# Nanobody mutations against an excisionase-family DNA-binding protein

The target was an excisionase-family DNA binding domain-containing protein from Sulfobacillus thermosulfidooxidans.

Target sequence, possibly a single domain: MANTTKDYYTVTDVAELLAISPDTVRRLLANGQMPGVKISPRIWRIPVAAFQTWLTDRGNQEGKAL

Starting nanobody (VHH), numbered sequentially rather than by an antibody scheme: QVQLVESVGGLVQPGDSLRLSCAASGPTGRIVAMAWFRQVPGKEREFVSHISVLGGTKYADSVEGRFTISRDSAKRTVYLQMNTLAPEDTAAYYCAALEFVVVGGRLGFRPKSWGQGTLVTVSS

Modelled complex:
Amino acid sequence: MANTTKDYYTVTDVAELLAISPDTVRRLLANGQMPGVKISPRIWRIPVAAFQTWLTDRGNQEGKAL
Amino acid sequence: QVQLVESVGGLVQPGDSLRLSCAASGPTGRIVAMAWFRQVPGKEREFVSHISVLGGTKYADSVEGRFTISRDSAKRTVYLQMNTLAPEDTAAYYCAALEFVVVGGRLGFRPKSWGQGTLVTVSS
């Protein structure tokens, strides 16, 4: 059964959303600053629910600064 | 709701520059990007630029290379530097605070709050 797009996002999906480079997304993932699961040496999967929570928390942290 | 107040726009000549600012006050906790839109009377409001919470920027093709979005997080202010203005840039400019959304499984931003708009007129 093919997994749906609702289970995870790719590095490319996140990079396009946030208008940052894929390399920047990979660094955030590798440093533990963005939630993700490394399924192979060069492939990340970014779980939908974890990413949404993380982005909301990141926005809350920046709320005083925006 | 976050409240957004744009600076006063202006009347300028073709080729001139103008800088708009947008000051945010109130709760901004769910805001993950700030944006500028513009609207010519009789047309739909169109995207101009946004800057995400991570500092990434995006521009409409029509303004890329001429306009620059930036922010000063300490002042809770977003700027739009508009260079090489042309008559087709005449519009009401709106600041918007964007929230994260997922529609049909696709990631995106959606305006949550809008400023009241400021008029920029570039004479011909």

All structures and outcomes here were computed, not measured, and real binding may differ.

## CDR3 and CDR1

The first variant, p.Phe109Gly, altered CDR3 of the starting binder, which had no reliable placement on the target and so no assignable contacts. The predicted verdict was destabilizing for binding. Placement stayed uncertain, but glycine may have removed useful hydrophobic surface or loosened the loop.

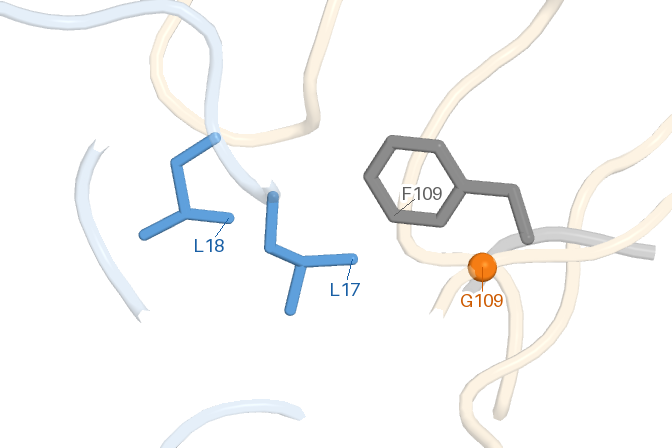
Binder mutation p.Phe109Gly, with the old side chain in gray, the new residue in orange and target Leu17 and Leu18 in blue. Here and below, any dashes link polar atoms that lie close in one sampled model; some don't hold up in repeat predictions, and the text doesn't count them.

Mutation p.Val102Phe enlarged a CDR3 valine whose partners were likewise unknown. With it, the binder was predicted to grip the target worse than the start did. No dependable pose emerged to explain why.

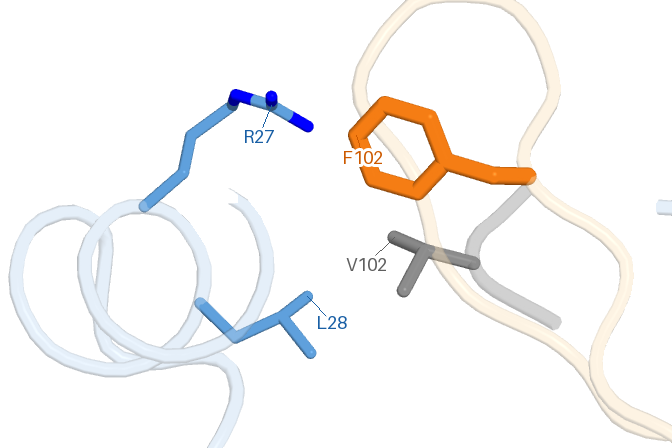
Mutation p.Val102Phe with target Arg27 and Leu28, the old binder overlaid on the new pose.

In p.Gly108Tyr, a CDR3 glycine with no established contacts gained an aromatic side chain. With tyrosine in place, modelled binding was weaker than for the running best. The complex remained unresolved, so a need for glycine's flexibility was only a guess.

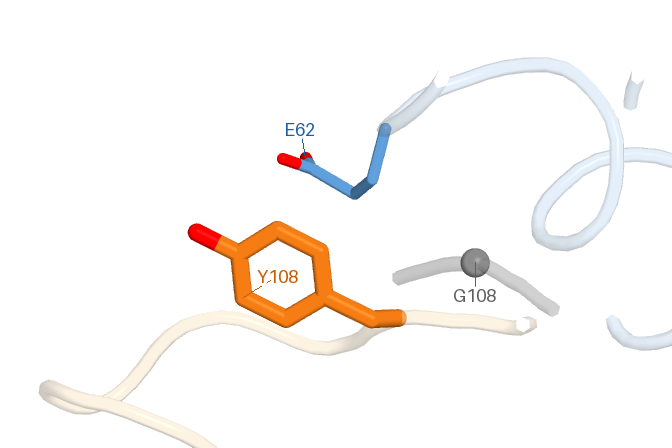
Mutation p.Gly108Tyr with target Glu62, the old binder overlaid on the new pose.

In CDR1, p.Gly29Thr replaced another glycine without known partners. Once it was introduced, the predicted interaction persisted essentially unaltered. Thr29 only grazed target Asn60, and the starting design remained the running best.

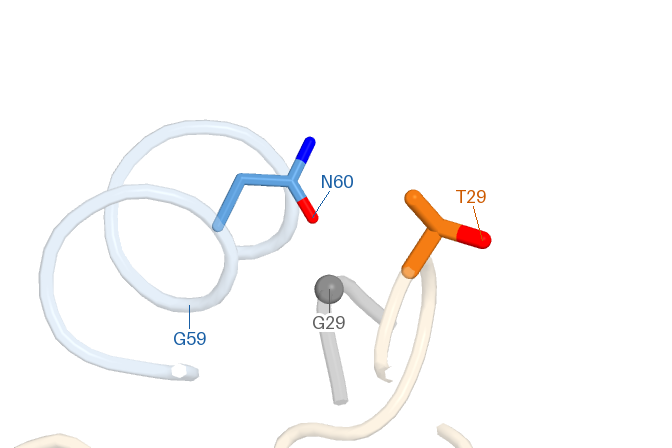
Mutation p.Gly29Thr with target Gly59 and Asn60.

Mutation p.Phe100His exchanged a CDR3 phenyl ring, its contacts undefined, for a polar imidazole. The computed call was far better, and this variant became the running best. In a now well-defined pose, His100 hydrogen-bonded to target Tyr9 and Gln52 and rested against Tyr9, Leu17 and Phe51. Histidine probably suited this mixed patch by combining a flat packing surface with hydrogen-bonding nitrogens.

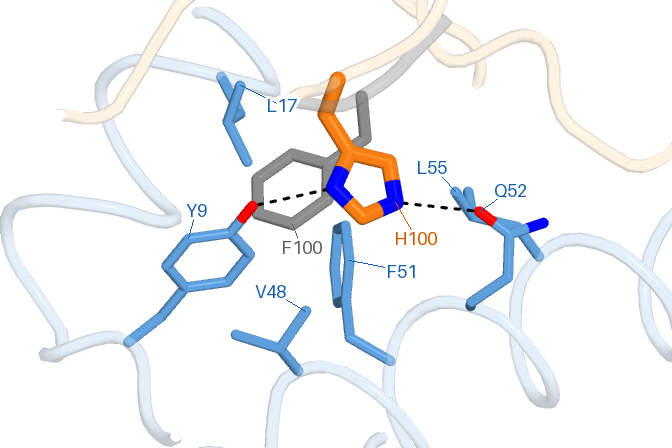
Mutation p.Phe100His with target Tyr9, Leu17, Phe51 and Gln52, the old binder overlaid on the new pose.

On that background, p.Arg30Asn shortened a CDR1 residue that lay against target Gln52. The modelled interaction was largely unaffected, and the mutation was not kept. Asn30 only brushed target Gln52 and Leu55, and the backbone of binder Gly29 lost its hydrogen bond to Gln52. Neither that bond nor the arginine's charge seemed essential.

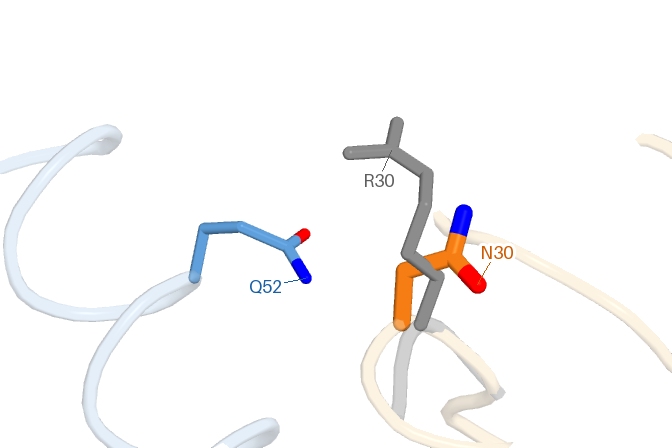
Mutation p.Arg30Asn with target Gln52.

## CDR2 and target Leu18

Mutation p.Leu54Glu put a carboxylate where the binder's leucine had packed against target Leu18 and Trp54. The predicted verdict was strongly destabilizing for binding. The binder no longer had a reliable placement, plausibly because burying a charge against these nonpolar side chains was costly.

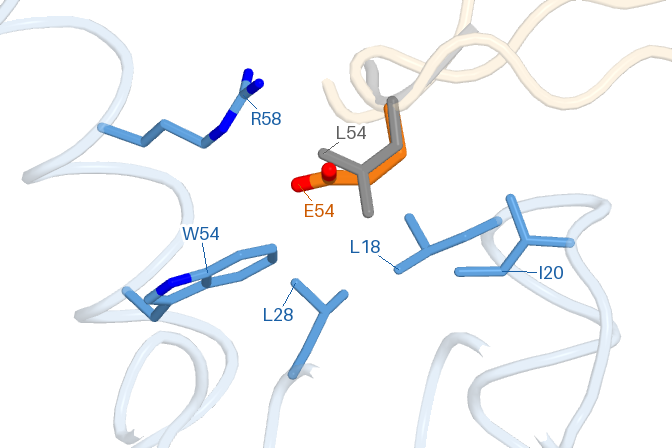
Mutation p.Leu54Glu with target Leu18, Ile20, Trp54 and Arg58, the variant overlaid on the earlier pose.

Nearby, p.Ser52Asn replaced a serine that touched target Leu18 and hydrogen-bonded to its backbone. With asparagine, the binder was expected to grip far worse, and its pose became uncertain. Although an amide can also form hydrogen bonds, it may have been too long for this close approach to the target's main chain.

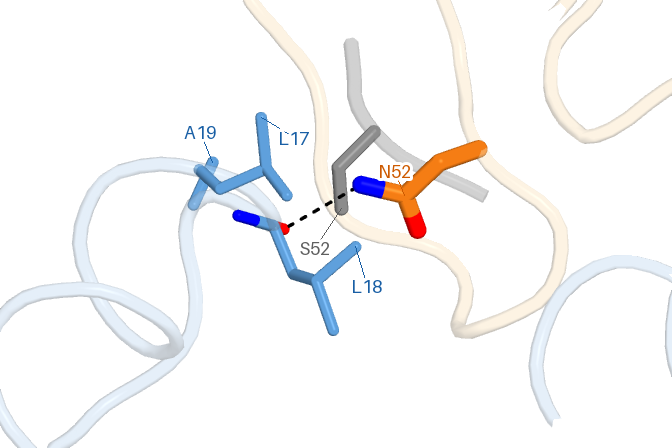
Mutation p.Ser52Asn with target Leu17, Leu18 and Ala19.

## The target's Gln52 helix and C-terminal tail

Mutation p.His100Leu removed the CDR3 ring that bonded to target Tyr9 and Gln52 and also contacted Leu17 and Phe51. With leucine in place, predicted binding was far weaker than for the running best. No trustworthy pose remained, suggesting that hydrophobic bulk alone could not replace histidine.

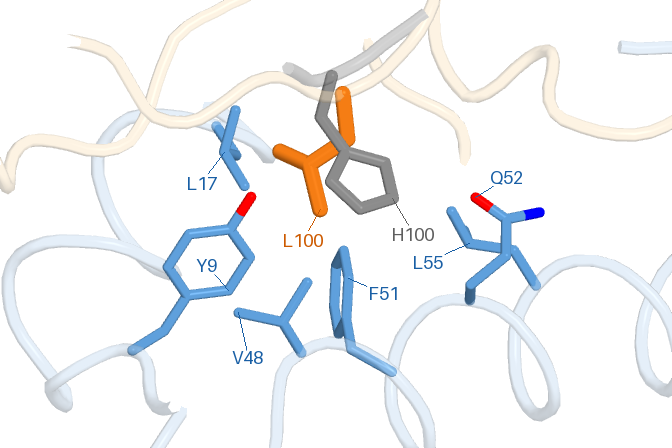
Mutation p.His100Leu with target Tyr9, Leu17, Phe51 and Gln52, the variant overlaid on the earlier pose.

In CDR1, p.Ile31Thr changed a residue in only glancing contact with target Leu55 and Leu66. Once it was introduced, the modelled interaction weakened sharply and the pose became unreliable. Such light contacts did not explain the loss; isoleucine may instead have supported the loop's shape.

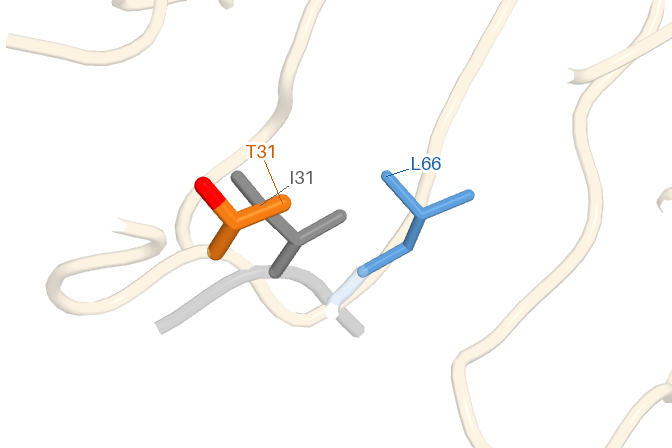
Mutation p.Ile31Thr with target Leu66.

Mutation p.Thr28Ile made a CDR1 position resting on target Leu66 more hydrophobic. The computed call was no real difference, so threonine stayed. Ile28 reached target Ala65 as well as Leu66, and binder Val32 met target Leu17. However, binder Gly29 and His100 lost their hydrogen bonds to target Gln52, with His100 packing against it instead. The gains and losses may have cancelled.

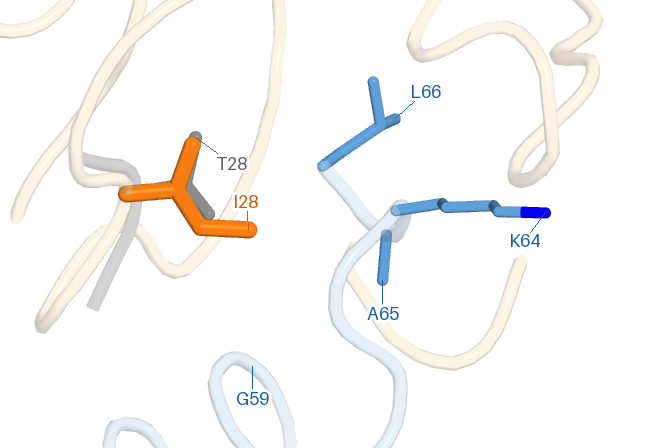
Mutation p.Thr28Ile with target Gly59, Lys64, Ala65 and Leu66.

## Around target Leu18 and Ala19

Mutation p.Ser52Val removed the CDR2 hydroxyl that bonded to the backbone of target Leu18. The predicted interaction suffered. Val52 still touched Leu18, but without the bond, and the pose shifted. Binder Val53 and Ser73 gained packing on the target's tail, while binder Gly29 lost hydrogen bonds to target Gln52 and Thr56. Together with the asparagine result, this suggested that position 52 needed both small size and a hydrogen-bonding group.

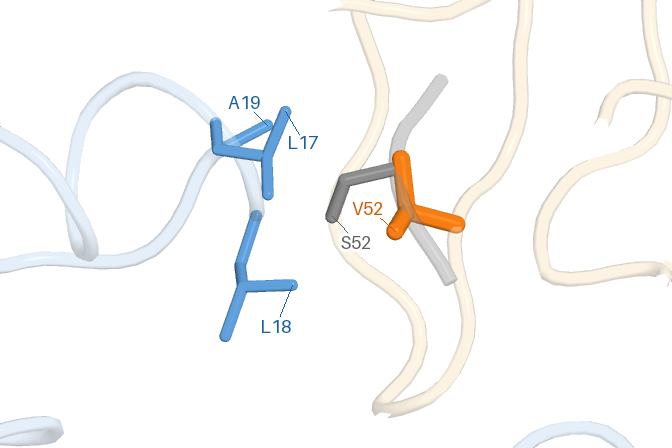
Mutation p.Ser52Val with target Leu17, Leu18 and Ala19.

In p.Gly56Tyr, a large ring was added where a CDR2 glycine had skimmed target Leu18, Ala19 and Ile20. The computed verdict was severely destabilizing for binding. The binder could not be placed with confidence, perhaps because the ring lacked room or the turn required glycine's backbone freedom.

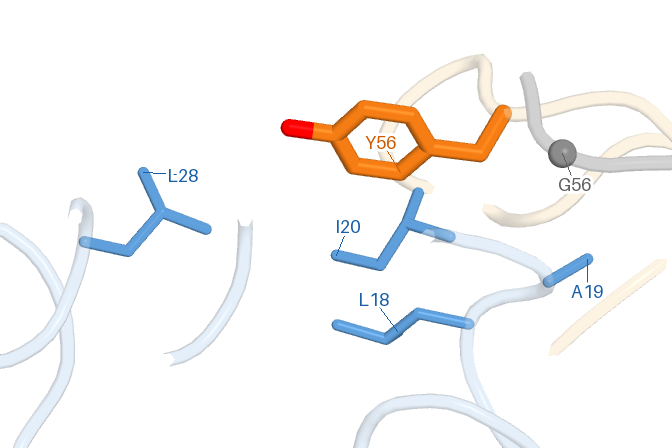
Mutation p.Gly56Tyr with target Leu18, Ala19, Ile20 and Leu28.

## Target Leu66 and the Tyr9 patch

Mutation p.Met34Phe replaced a CDR1 methionine that leaned on target Leu66. With it, the binder was predicted to grip about the same, and methionine was retained. Phe34 made no consistent target contact, and binder Ala24 and Arg71 also let go of Leu66. A new salt bridge from Arg71 to target Glu62 may have compensated.

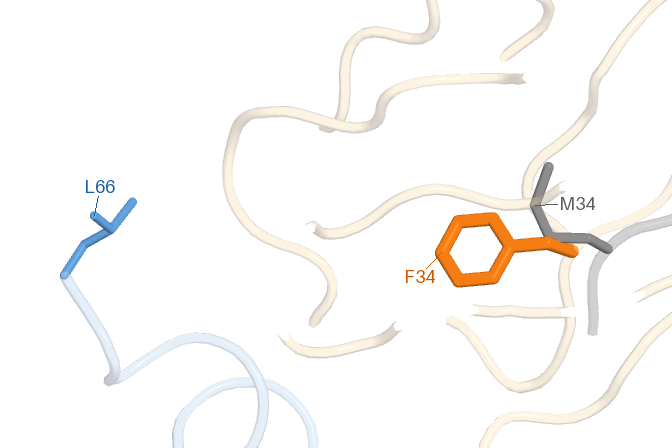
Mutation p.Met34Phe with target Leu66.

In CDR3, p.Leu107Pro changed a residue packed against target Tyr9, Asp13 and Leu17. With proline in place, predicted binding was far stronger than for the running best, and the mutation was carried forward. Pro107 kept the same partners, so its ring may have helped by holding the loop in a suitable shape. Contacts also moved elsewhere, leaving the cause uncertain: the backbone of binder Gly29 traded bonds with target Gln52 and Thr56 for a bond to Asn60, while binder Thr28 met Asn60 and binder Val53 met target Arg58.

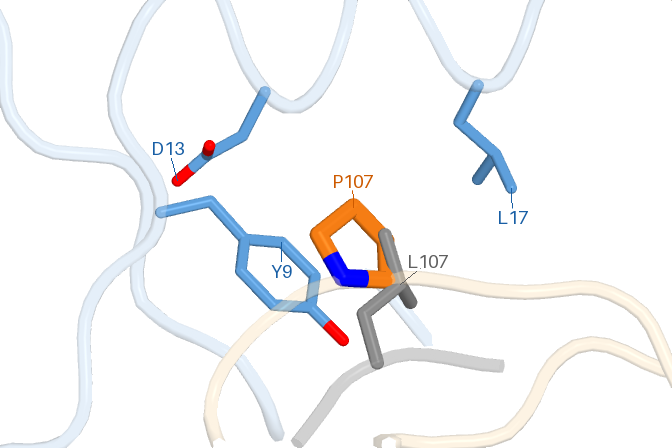
Mutation p.Leu107Pro with target Tyr9, Asp13 and Leu17, the old binder overlaid on the new pose.

With Pro107 present, p.His100Phe restored the original residue where histidine had bonded to target Tyr9 and Gln52 and also touched Phe51 and Leu55. Once it was introduced, the modelled interaction weakened greatly, so histidine stayed. Phe100 packed against all those residues plus target Leu17 but could not make the hydrogen bonds, and binder Thr28 and Gly29 lost their hold on target Asn60. As with leucine, nonpolar surface seemed a poor substitute for the polar ring.

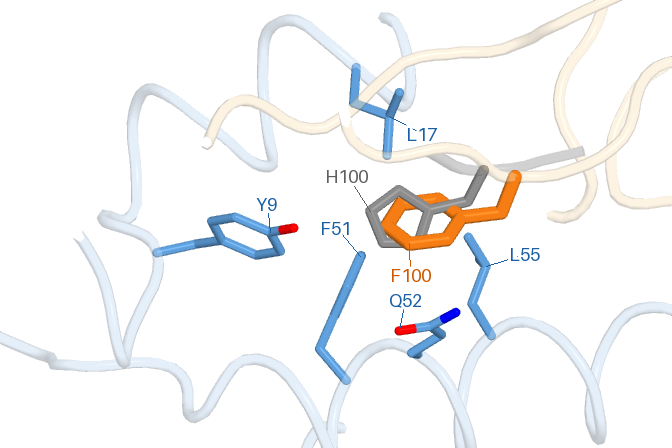
Mutation p.His100Phe with target Tyr9, Leu17, Phe51, Gln52 and Leu55.

## The whole interface

The best design overall carried p.Phe100His and p.Leu107Pro. It was predicted to bind far better than the start, through a confidently modelled interface.

Final sequence: QVQLVESVGGLVQPGDSLRLSCAASGPTGRIVAMAWFRQVPGKEREFVSHISVLGGTKYADSVEGRFTISRDSAKRTVYLQMNTLAPEDTAAYYCAALEHVVVGGRPGFRPKSWGQGTLVTVSS

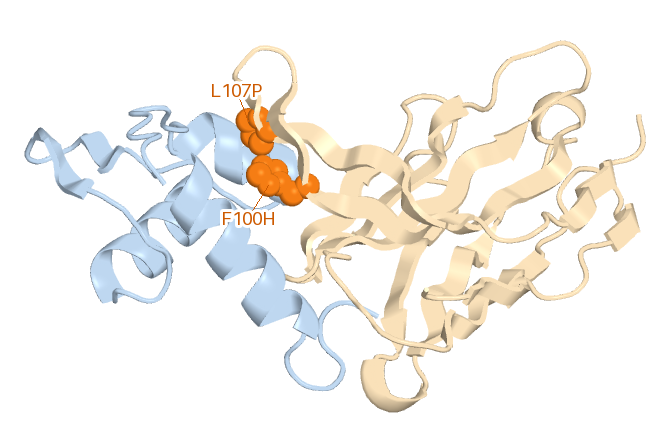
The final complex, with the target in pale blue, the binder in pale orange and side chains that differ from the start as orange spheres.

In CDR3, the predictions favored a hydrogen-bonding ring, His100, facing target Tyr9 and Gln52, and a rigid Pro107 against target Tyr9, Asp13 and Leu17. Binder Phe109, also on Leu17, was preferred to glycine. Binder Arg106 formed salt bridges with target Asp13 and Glu16, although its contribution was not tested.

In CDR2, they favored a small hydroxyl side chain at position 52 for the backbone of target Leu18, hydrophobic Leu54 against target Leu18 and Trp54, and glycine at position 56. CDR1 tolerated the mutations tried at positions 28, 29, 30 and 34 without benefit, but preferred isoleucine to threonine at 31.

The predictions argued against nonpolar replacements for binder His100, larger residues at 52, a negative charge at 54 and aromatic bulk at 56, as well as at 102 and 108 on the starting background.